# Tuning a nanobody against an HRDC domain

The surface this nanobody covers belongs to an HRDC domain-containing protein from Epilithonimonas. It combines a mostly hydrophobic patch, built from helical and loop residues, with a neighbouring helix rich in charged side chains. Every structure and outcome below comes from computation, with nothing measured at the bench.

Target sequence: MNSESELSEEEKIIYNKLKDWRADEAREAQLPAYIIFHNSHLMSIARHKPCTLDDLGNVTGIGKRKIEKFGIEIIEVLENA

Starting nanobody: QVQLVESGGGLVQAGGTLKLSCAASGSTDGIVYEAWYRQAPGKQRELVASISEDGITEYADSVKGRFTISKDNAENTLYLRMNSLKPEDTAVYYCKAADFYDRRFYNYWGQGTQVTVSS

Backbone model:
Amino acid sequence: MNSESELSEEEKIIYNKLKDWRADEAREAQLPAYIIFHNSHLMSIARHKPCTLDDLGNVTGIGKRKIEKFGIEIIEVLENA
Amino acid sequence: QVQLVESGGGLVQAGGTLKLSCAASGSTDGIVYEAWYRQAPGKQRELVASISEDGITEYADSVKGRFTISKDNAENTLYLRMNSLKPEDTAVYYCKAADFYDRRFYNYWGQGTQVTVSS
């Protein structure tokens, strides 16, 4: 089960930072947050902490277009956490 | 560019059924999100139902169990089946599509179709 309750305290901190980042992107795009990324994708990112765009794609299964758009920002969130 | 045209609105008695259609034309391959919104007189436009390219649907609490959103990808047409209609459902219904290409999101709206539910 890919549930928020299964994250460690450190992973929850990262996950919440990713959700804040996603909320800003969703507001800019005028779209629901899950269209940017699903919660399950953000939880997987928080657990695995990918270091490269290829790793991010492998961890999430998200297509190349979203990785090209958002990947650097996501890695920056992880690095600053 | 995406153009959206709504149809299927009209006058119906409370308890009745309507099916709204939203035909999309133009460059539709990048559409990632489609939705029905409505705006009643004197109120803000509100989300009614949405569907993502992955088939995930969401509904406003006020319409759950009565309305069904669906998409015919072959015809590029979004539907809203509205059952058990109430006077409170009276509004102009708008179709929205979001396209994602060239690293940007683009939002498109139709002109709206009037739904009037008489008591």

Numbering runs sequentially along each chain, without an antibody scheme. Mutations are always in the binder, and each variant is built on and compared with the parent, meaning the best design so far.

At the start, binder Y33 in CDR1 lies against target L31, P32 and I35, while S52, I56 and E58 in CDR2 meet target Y34. In CDR3, A98 and F105 cover the hydrophobic patch, F100 and R103 reach the charged helix, and K96 and N107 hydrogen bond to the backbone of target Q30 and A29, respectively.

## The charged helix and the CDR2 edge

The first variant carries Y101A and R103L in CDR3, and its predicted binding is far stronger than the parent's. R103 offers only a backbone hydrogen bond to target K69. Leucine keeps that bond and also settles against target R65, E68 and K69, probably using their hydrocarbon stems while removing a positive charge from a basic neighbourhood. Position 101 goes from no stable contact to grazing target R65, and binder E58 loses its packing with target Y34. The credit cannot be divided, and both mutations carry forward.

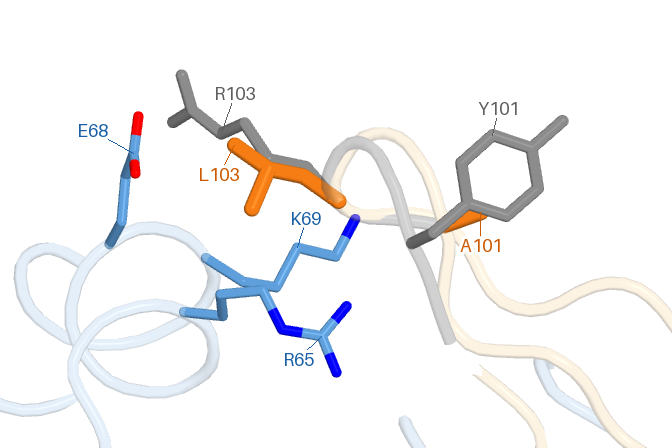
R103L and Y101A beside target R65, E68 and K69, with old side chains in gray, new ones in orange and target residues in blue. Throughout, dashed lines are the polar contacts of just the one model drawn; the description keeps to bonds found in a majority of the models.

After E34M in CDR1 and D54E in CDR2, the binder is predicted to hold the target more loosely. Binder position 34 has no stable contact in either form, and either acid at 54 only brushes target H38. The contacts do not explain the drop, and the parent stays.

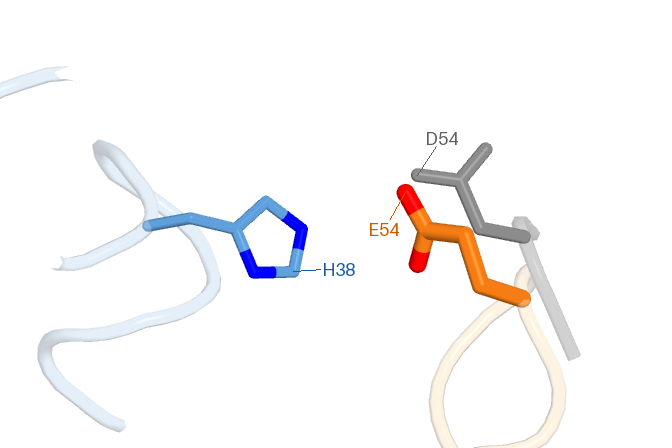
D54E near target H38.

Together, V32W, F100N and A101G are expected to weaken the complex greatly. The model cannot place this variant reliably, so only the old contacts are informative. Binder F100 lies along target R65 and K69, a surface that small, polar asparagine would cover poorly. Tryptophan may also crowd the spot where binder V32 skims target I35, and glycine could loosen CDR3. All are dropped.

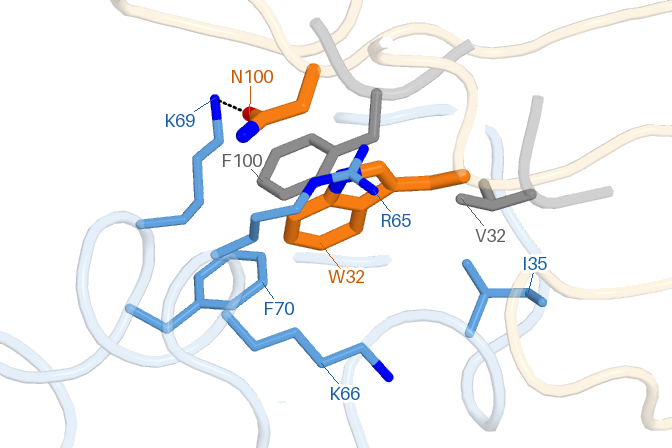
V32W and F100N with target I35, R65, K66, K69 and F70.

## The hydrophobic patch and its borders

With D54E, T57I and F105Y, predicted binding stays about level. The longer acid now hydrogen bonds to target H38, while binder position 57 remains out of contact. Tyrosine at 105 keeps phenylalanine's contacts with target A29, L31, I36 and F70 and adds I35. Extra contacts evidently do not guarantee a gain, and the parent is retained.

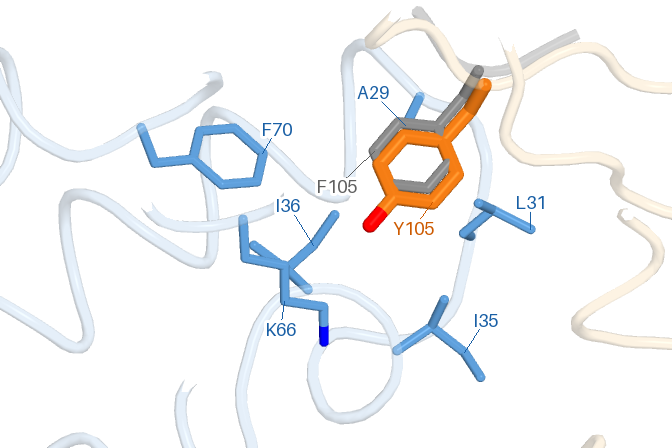
F105Y among target A29, L31, I35, I36 and F70.

Combine D99R, F105Y and Y106T in CDR3, and the parent is outperformed in the prediction. Y105 keeps the same hydrophobic partners as phenylalanine and this time also reaches target K69. Binder positions 99 and 106 make no stable contact before or after. Since F105Y was also in the neutral variant, those two may help indirectly, perhaps by shaping the loop. This becomes the parent.

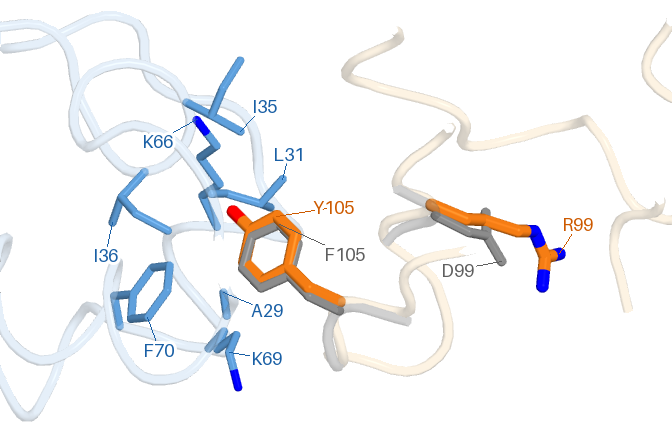
F105Y and D99R with target A29, L31, I36, K69 and F70.

For modelled binding, the set I56D, A98W, F100Q and L103R is severely detrimental. No dependable complex emerges, but each mutation alters a contact residue. Aspartate replaces a hydrophobic partner of target Y34, and tryptophan adds bulk where alanine meets target L31. Positions 100 and 103 lose their nonpolar character beside the charged helix. Any of these could be responsible, and none is kept.

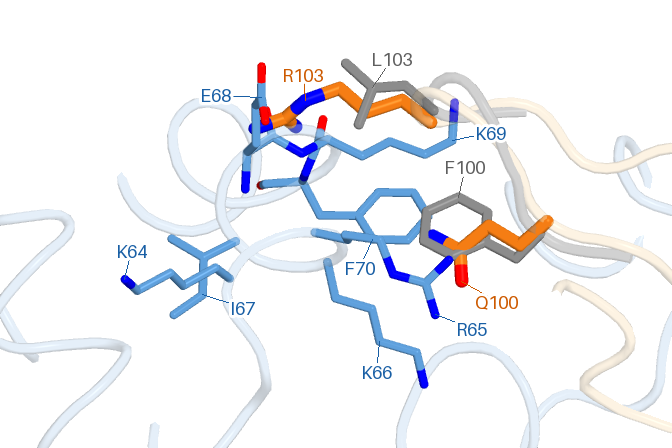
L103R and F100Q, laid onto the parent's pose, by target R65, K66, E68 and K69.

Next come S52F and L103V, whose computed binding is far weaker than the parent's, with no trustworthy binding geometry. Binder S52 already sits against target Y34, so a phenyl ring may not fit. Valine is shorter than leucine and branches nearer the backbone, which could compromise the contact with target E68 or the backbone bond to K69. The parent stands.

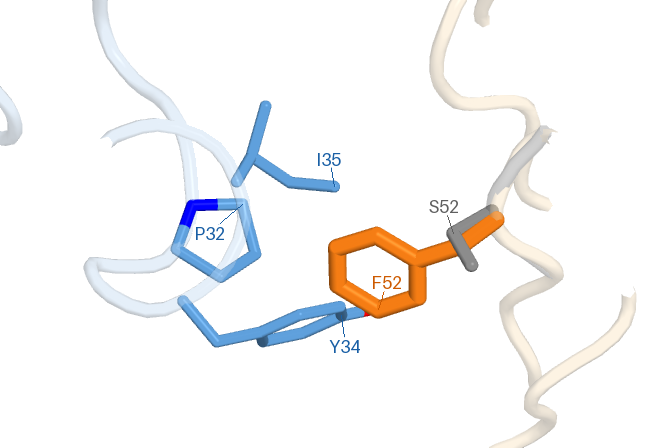
S52F, laid onto the parent's pose, beside target P32, Y34 and I35.

After Y33E, K96E and Y105F, the predicted grip is much looser, and the binder's position becomes uncertain. Y105F merely restores a residue that earlier designs accommodate, so suspicion falls on the glutamates. One puts a charge where binder Y33 covers target L31, P32 and I35. The other cannot replace K96 as a hydrogen bond donor to the backbone of target Q30. The set is discarded.

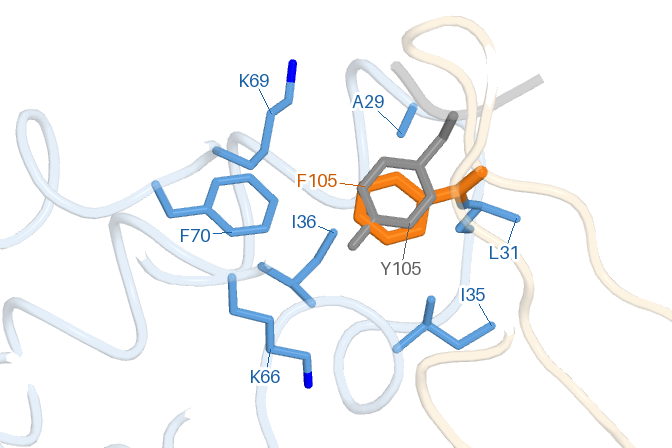
Y105F among target A29, L31, I36, K69 and F70.

## The rim around CDR2 and CDR3

D54N, L103H and N107I are expected to weaken the complex sharply. Histidine keeps the backbone bond to target K69, lies against E68 and K69, and even hydrogen bonds to E68. However, I107 trades asparagine's bond to the backbone of target A29 for contact with L31. Binder position 54 loses its faint touch on target H38, and binder Y105 leaves K69. The missing backbone bond is a plausible cost, though it is not tested alone. The parent is unchanged.

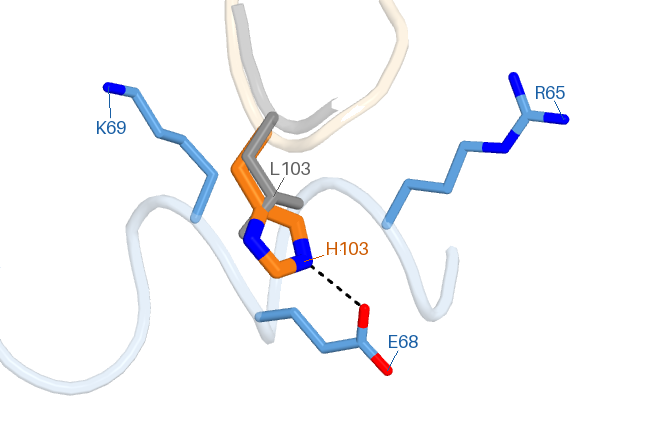
L103H facing target R65, E68 and K69.

With E34M, E53D, D54T and T57I, computed binding holds roughly steady. Binder positions 34, 53 and 57 have no lasting target contact in either form, and threonine grazes target H38 just as aspartate does. These peripheral positions seem to tolerate such swaps, but none carries forward here.

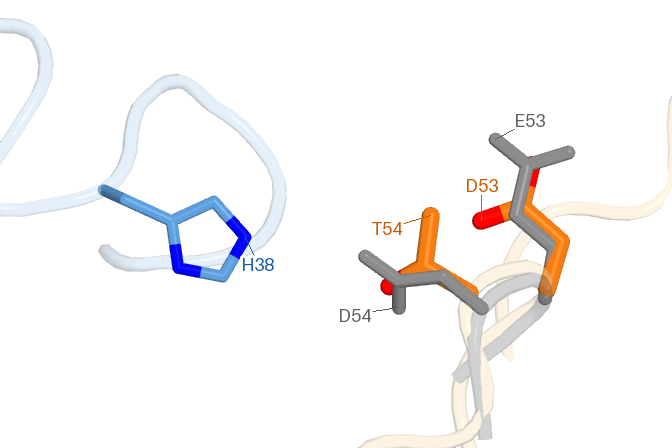
D54T and E53D near target H38.

Introduce G30I, Y33H, L103F and Y105S, and the parent is predicted to be much the better binder, so it stays. The variant has no reliable docking arrangement. Serine removes the ring covering target A29, L31, I36 and F70, and histidine offers target L31, P32 and I35 a smaller, more polar partner, so lost hydrophobic burial is a likely cause. Binder position 103 also grows bulkier, while binder G30 has no stable contact to lose.

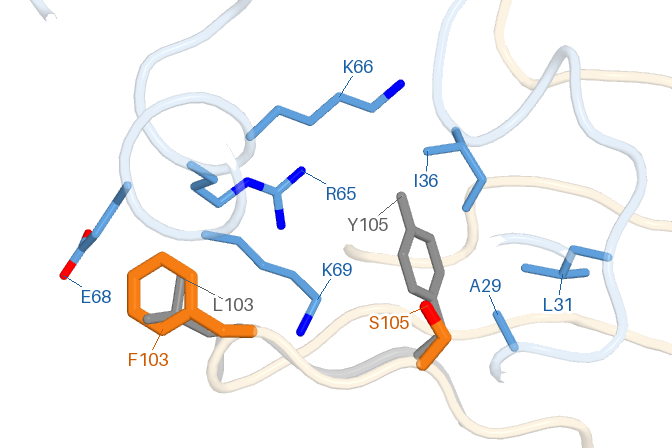
Y105S and L103F, laid onto the parent's pose, with target A29, L31, I36, E68 and K69.

The combination D54Y, E58H and L103Y is strongly detrimental to predicted binding. Histidine engages target Y34 more fully than glutamate does, and Y103 adds a hydrogen bond to target E68. But position 103 loses its backbone bond to target K69, binder Y105 also loses K69, and position 54 no longer brushes target H38. As with histidine at 103, a bond to E68 does not rescue the variant, which is dropped.

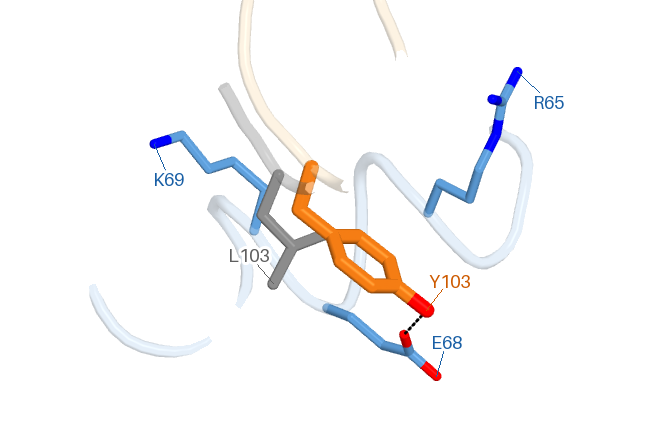
L103Y beside target R65, E68 and K69.

For the variant with G30D, V32Q, I56L and E58Q, modelled binding is weaker than the parent's. Binder D30, previously a glycine out of contact, forms a salt bridge with target R65. Binder Q32 skims target I35 and K66, and L56 and Q58 both rest on target Y34. Packing against target K69 passes from binder Y105 to L103. Little here accounts for the decline, and the parent remains.

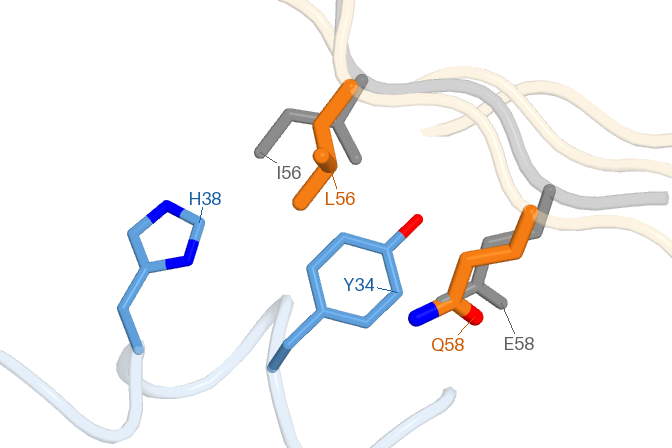
I56L and E58Q by target Y34 and H38.

## The CDR3 side chains and target H38

After E34M, E53S, D54E and F100W, the binder is predicted to hold on more tightly. Tryptophan meets the same target residues as phenylalanine, R65, K66 and K69, but its larger, electron-rich ring should suit their long cationic side chains. E54 hydrogen bonds to target H38, while binder positions 34 and 53 stay out of contact.

Binder Y105 moves from target K69 to I35, also hydrogen bonding to that residue's backbone, and binder L103 picks up packing with K69. E34M and D54E together fared worse on an earlier parent, which points toward F100W or E53S without isolating either. All four enter the new parent.

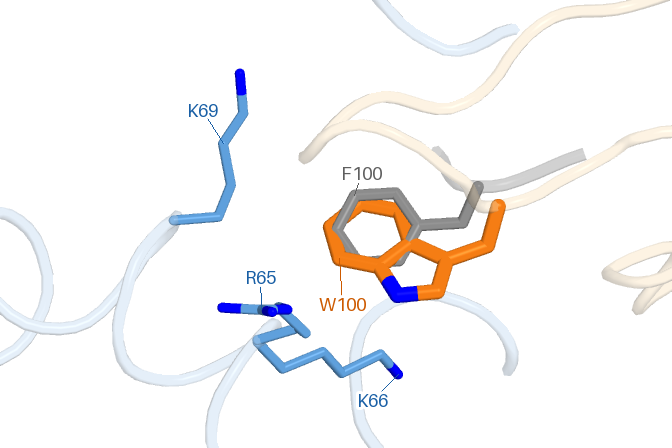
F100W against target R65, K66 and K69.

E54H with A98Y is expected to weaken the complex drastically, and no convincing placement is found. Binder A98 fits against target L31, and tyrosine, like tryptophan earlier, probably needs more room than there is. The glutamate that bonds to target H38 is gone too. Neither mutation is kept.

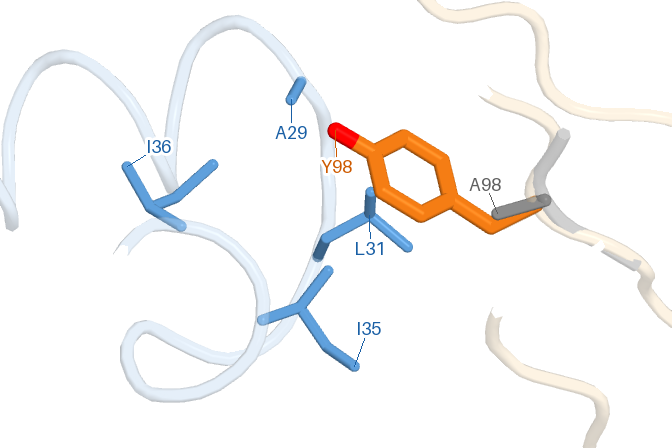
A98Y, laid onto the parent's pose, among target A29, L31, I35 and I36.

With Y33N, A98Q, Y105H and N107R, predicted binding falls steeply and the geometry is unresolved. Both binder tyrosines on the hydrophobic patch give way to smaller, more polar residues, and glutamine brings polar bulk toward target L31. Arginine also replaces the asparagine bonded to the backbone of target A29. The causes cannot be separated, and the parent stays.

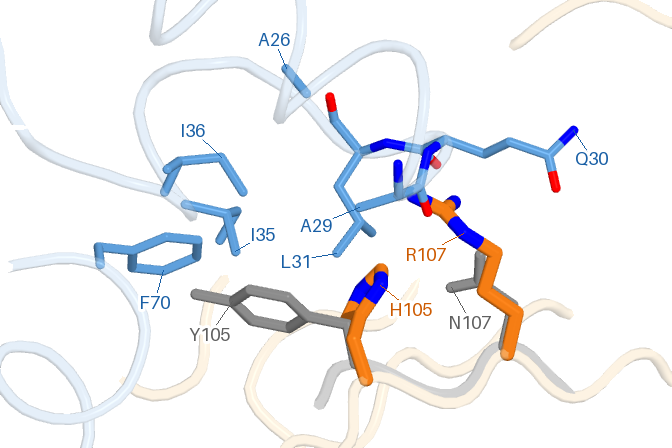
Y105H and N107R, laid onto the parent's pose, with target A29, Q30, L31, I35 and I36.

Make S53F, E54T and W100F, and the parent is predicted to win by a wide margin. Phenylalanine at 100 still meets target R65, K66 and K69, but T54 loses the bond to target H38, and binder Y105 shifts its packing from target I35 back to K69. F53 finds no stable partner. The result fits a preference for tryptophan at 100, although the CDR2 mutations may contribute. The variant is set aside.

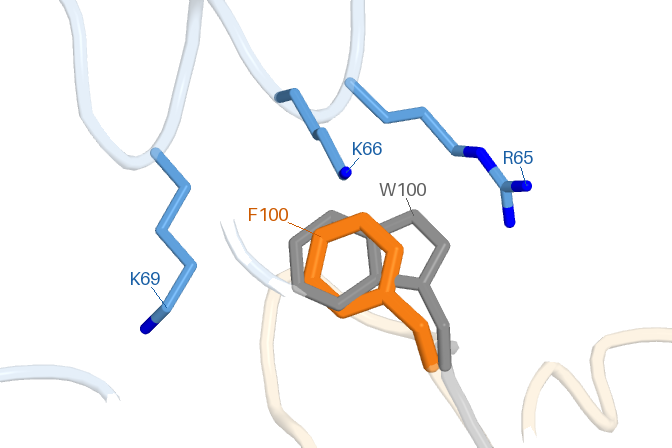
W100F beside target R65, K66 and K69.

## The whole interface

The best design overall carries E34M, E53S, D54E, D99R, F100W, Y101A, R103L, F105Y and Y106T. Its modelled interface is confident, and its predicted binding is far stronger than that of the starting nanobody.

Final sequence: QVQLVESGGGLVQAGGTLKLSCAASGSTDGIVYMAWYRQAPGKQRELVASISSEGITEYADSVKGRFTISKDNAENTLYLRMNSLKPEDTAVYYCKAARWADLRYTNYWGQGTQVTVSS

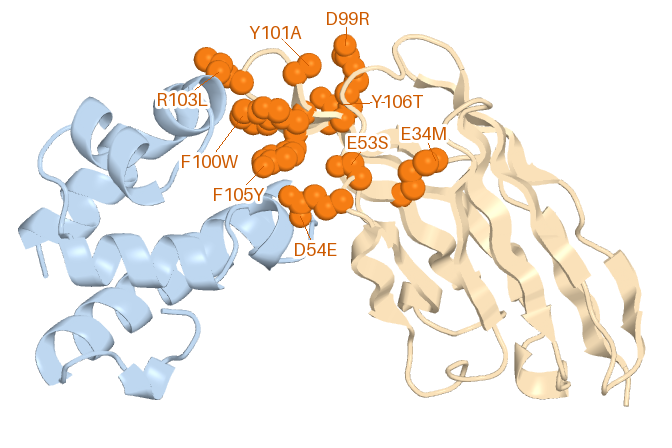
The final complex, with the target in pale blue, the binder in pale orange and side chains that differ from the start as orange spheres.

Because mutations always come in groups, the preferences at individual positions are inferences. On the hydrophobic patch around target L31, I35 and I36, the predictions favor aromatic rings at binder positions 33 and 105, with a small alanine at 98. Along the target's charged helix, they favor a broad aromatic at binder 100, probably tryptophan, and leucine at 103. Binder K96 and N107 supply hydrogen bonds to the target backbone, while a small S52 and an aliphatic residue at 56 accommodate target Y34. Binder E54 can reach target H38, though that bond does not always come with a gain.

The predictions disfavor variants that add bulk at binder 52 or 98, put small polar or charged residues at 33, 100 or 105, or replace K96, L103 or N107. They also give little reason to chase a salt bridge with target R65 or a hydrogen bond to target E68 at the expense of existing packing and backbone bonds.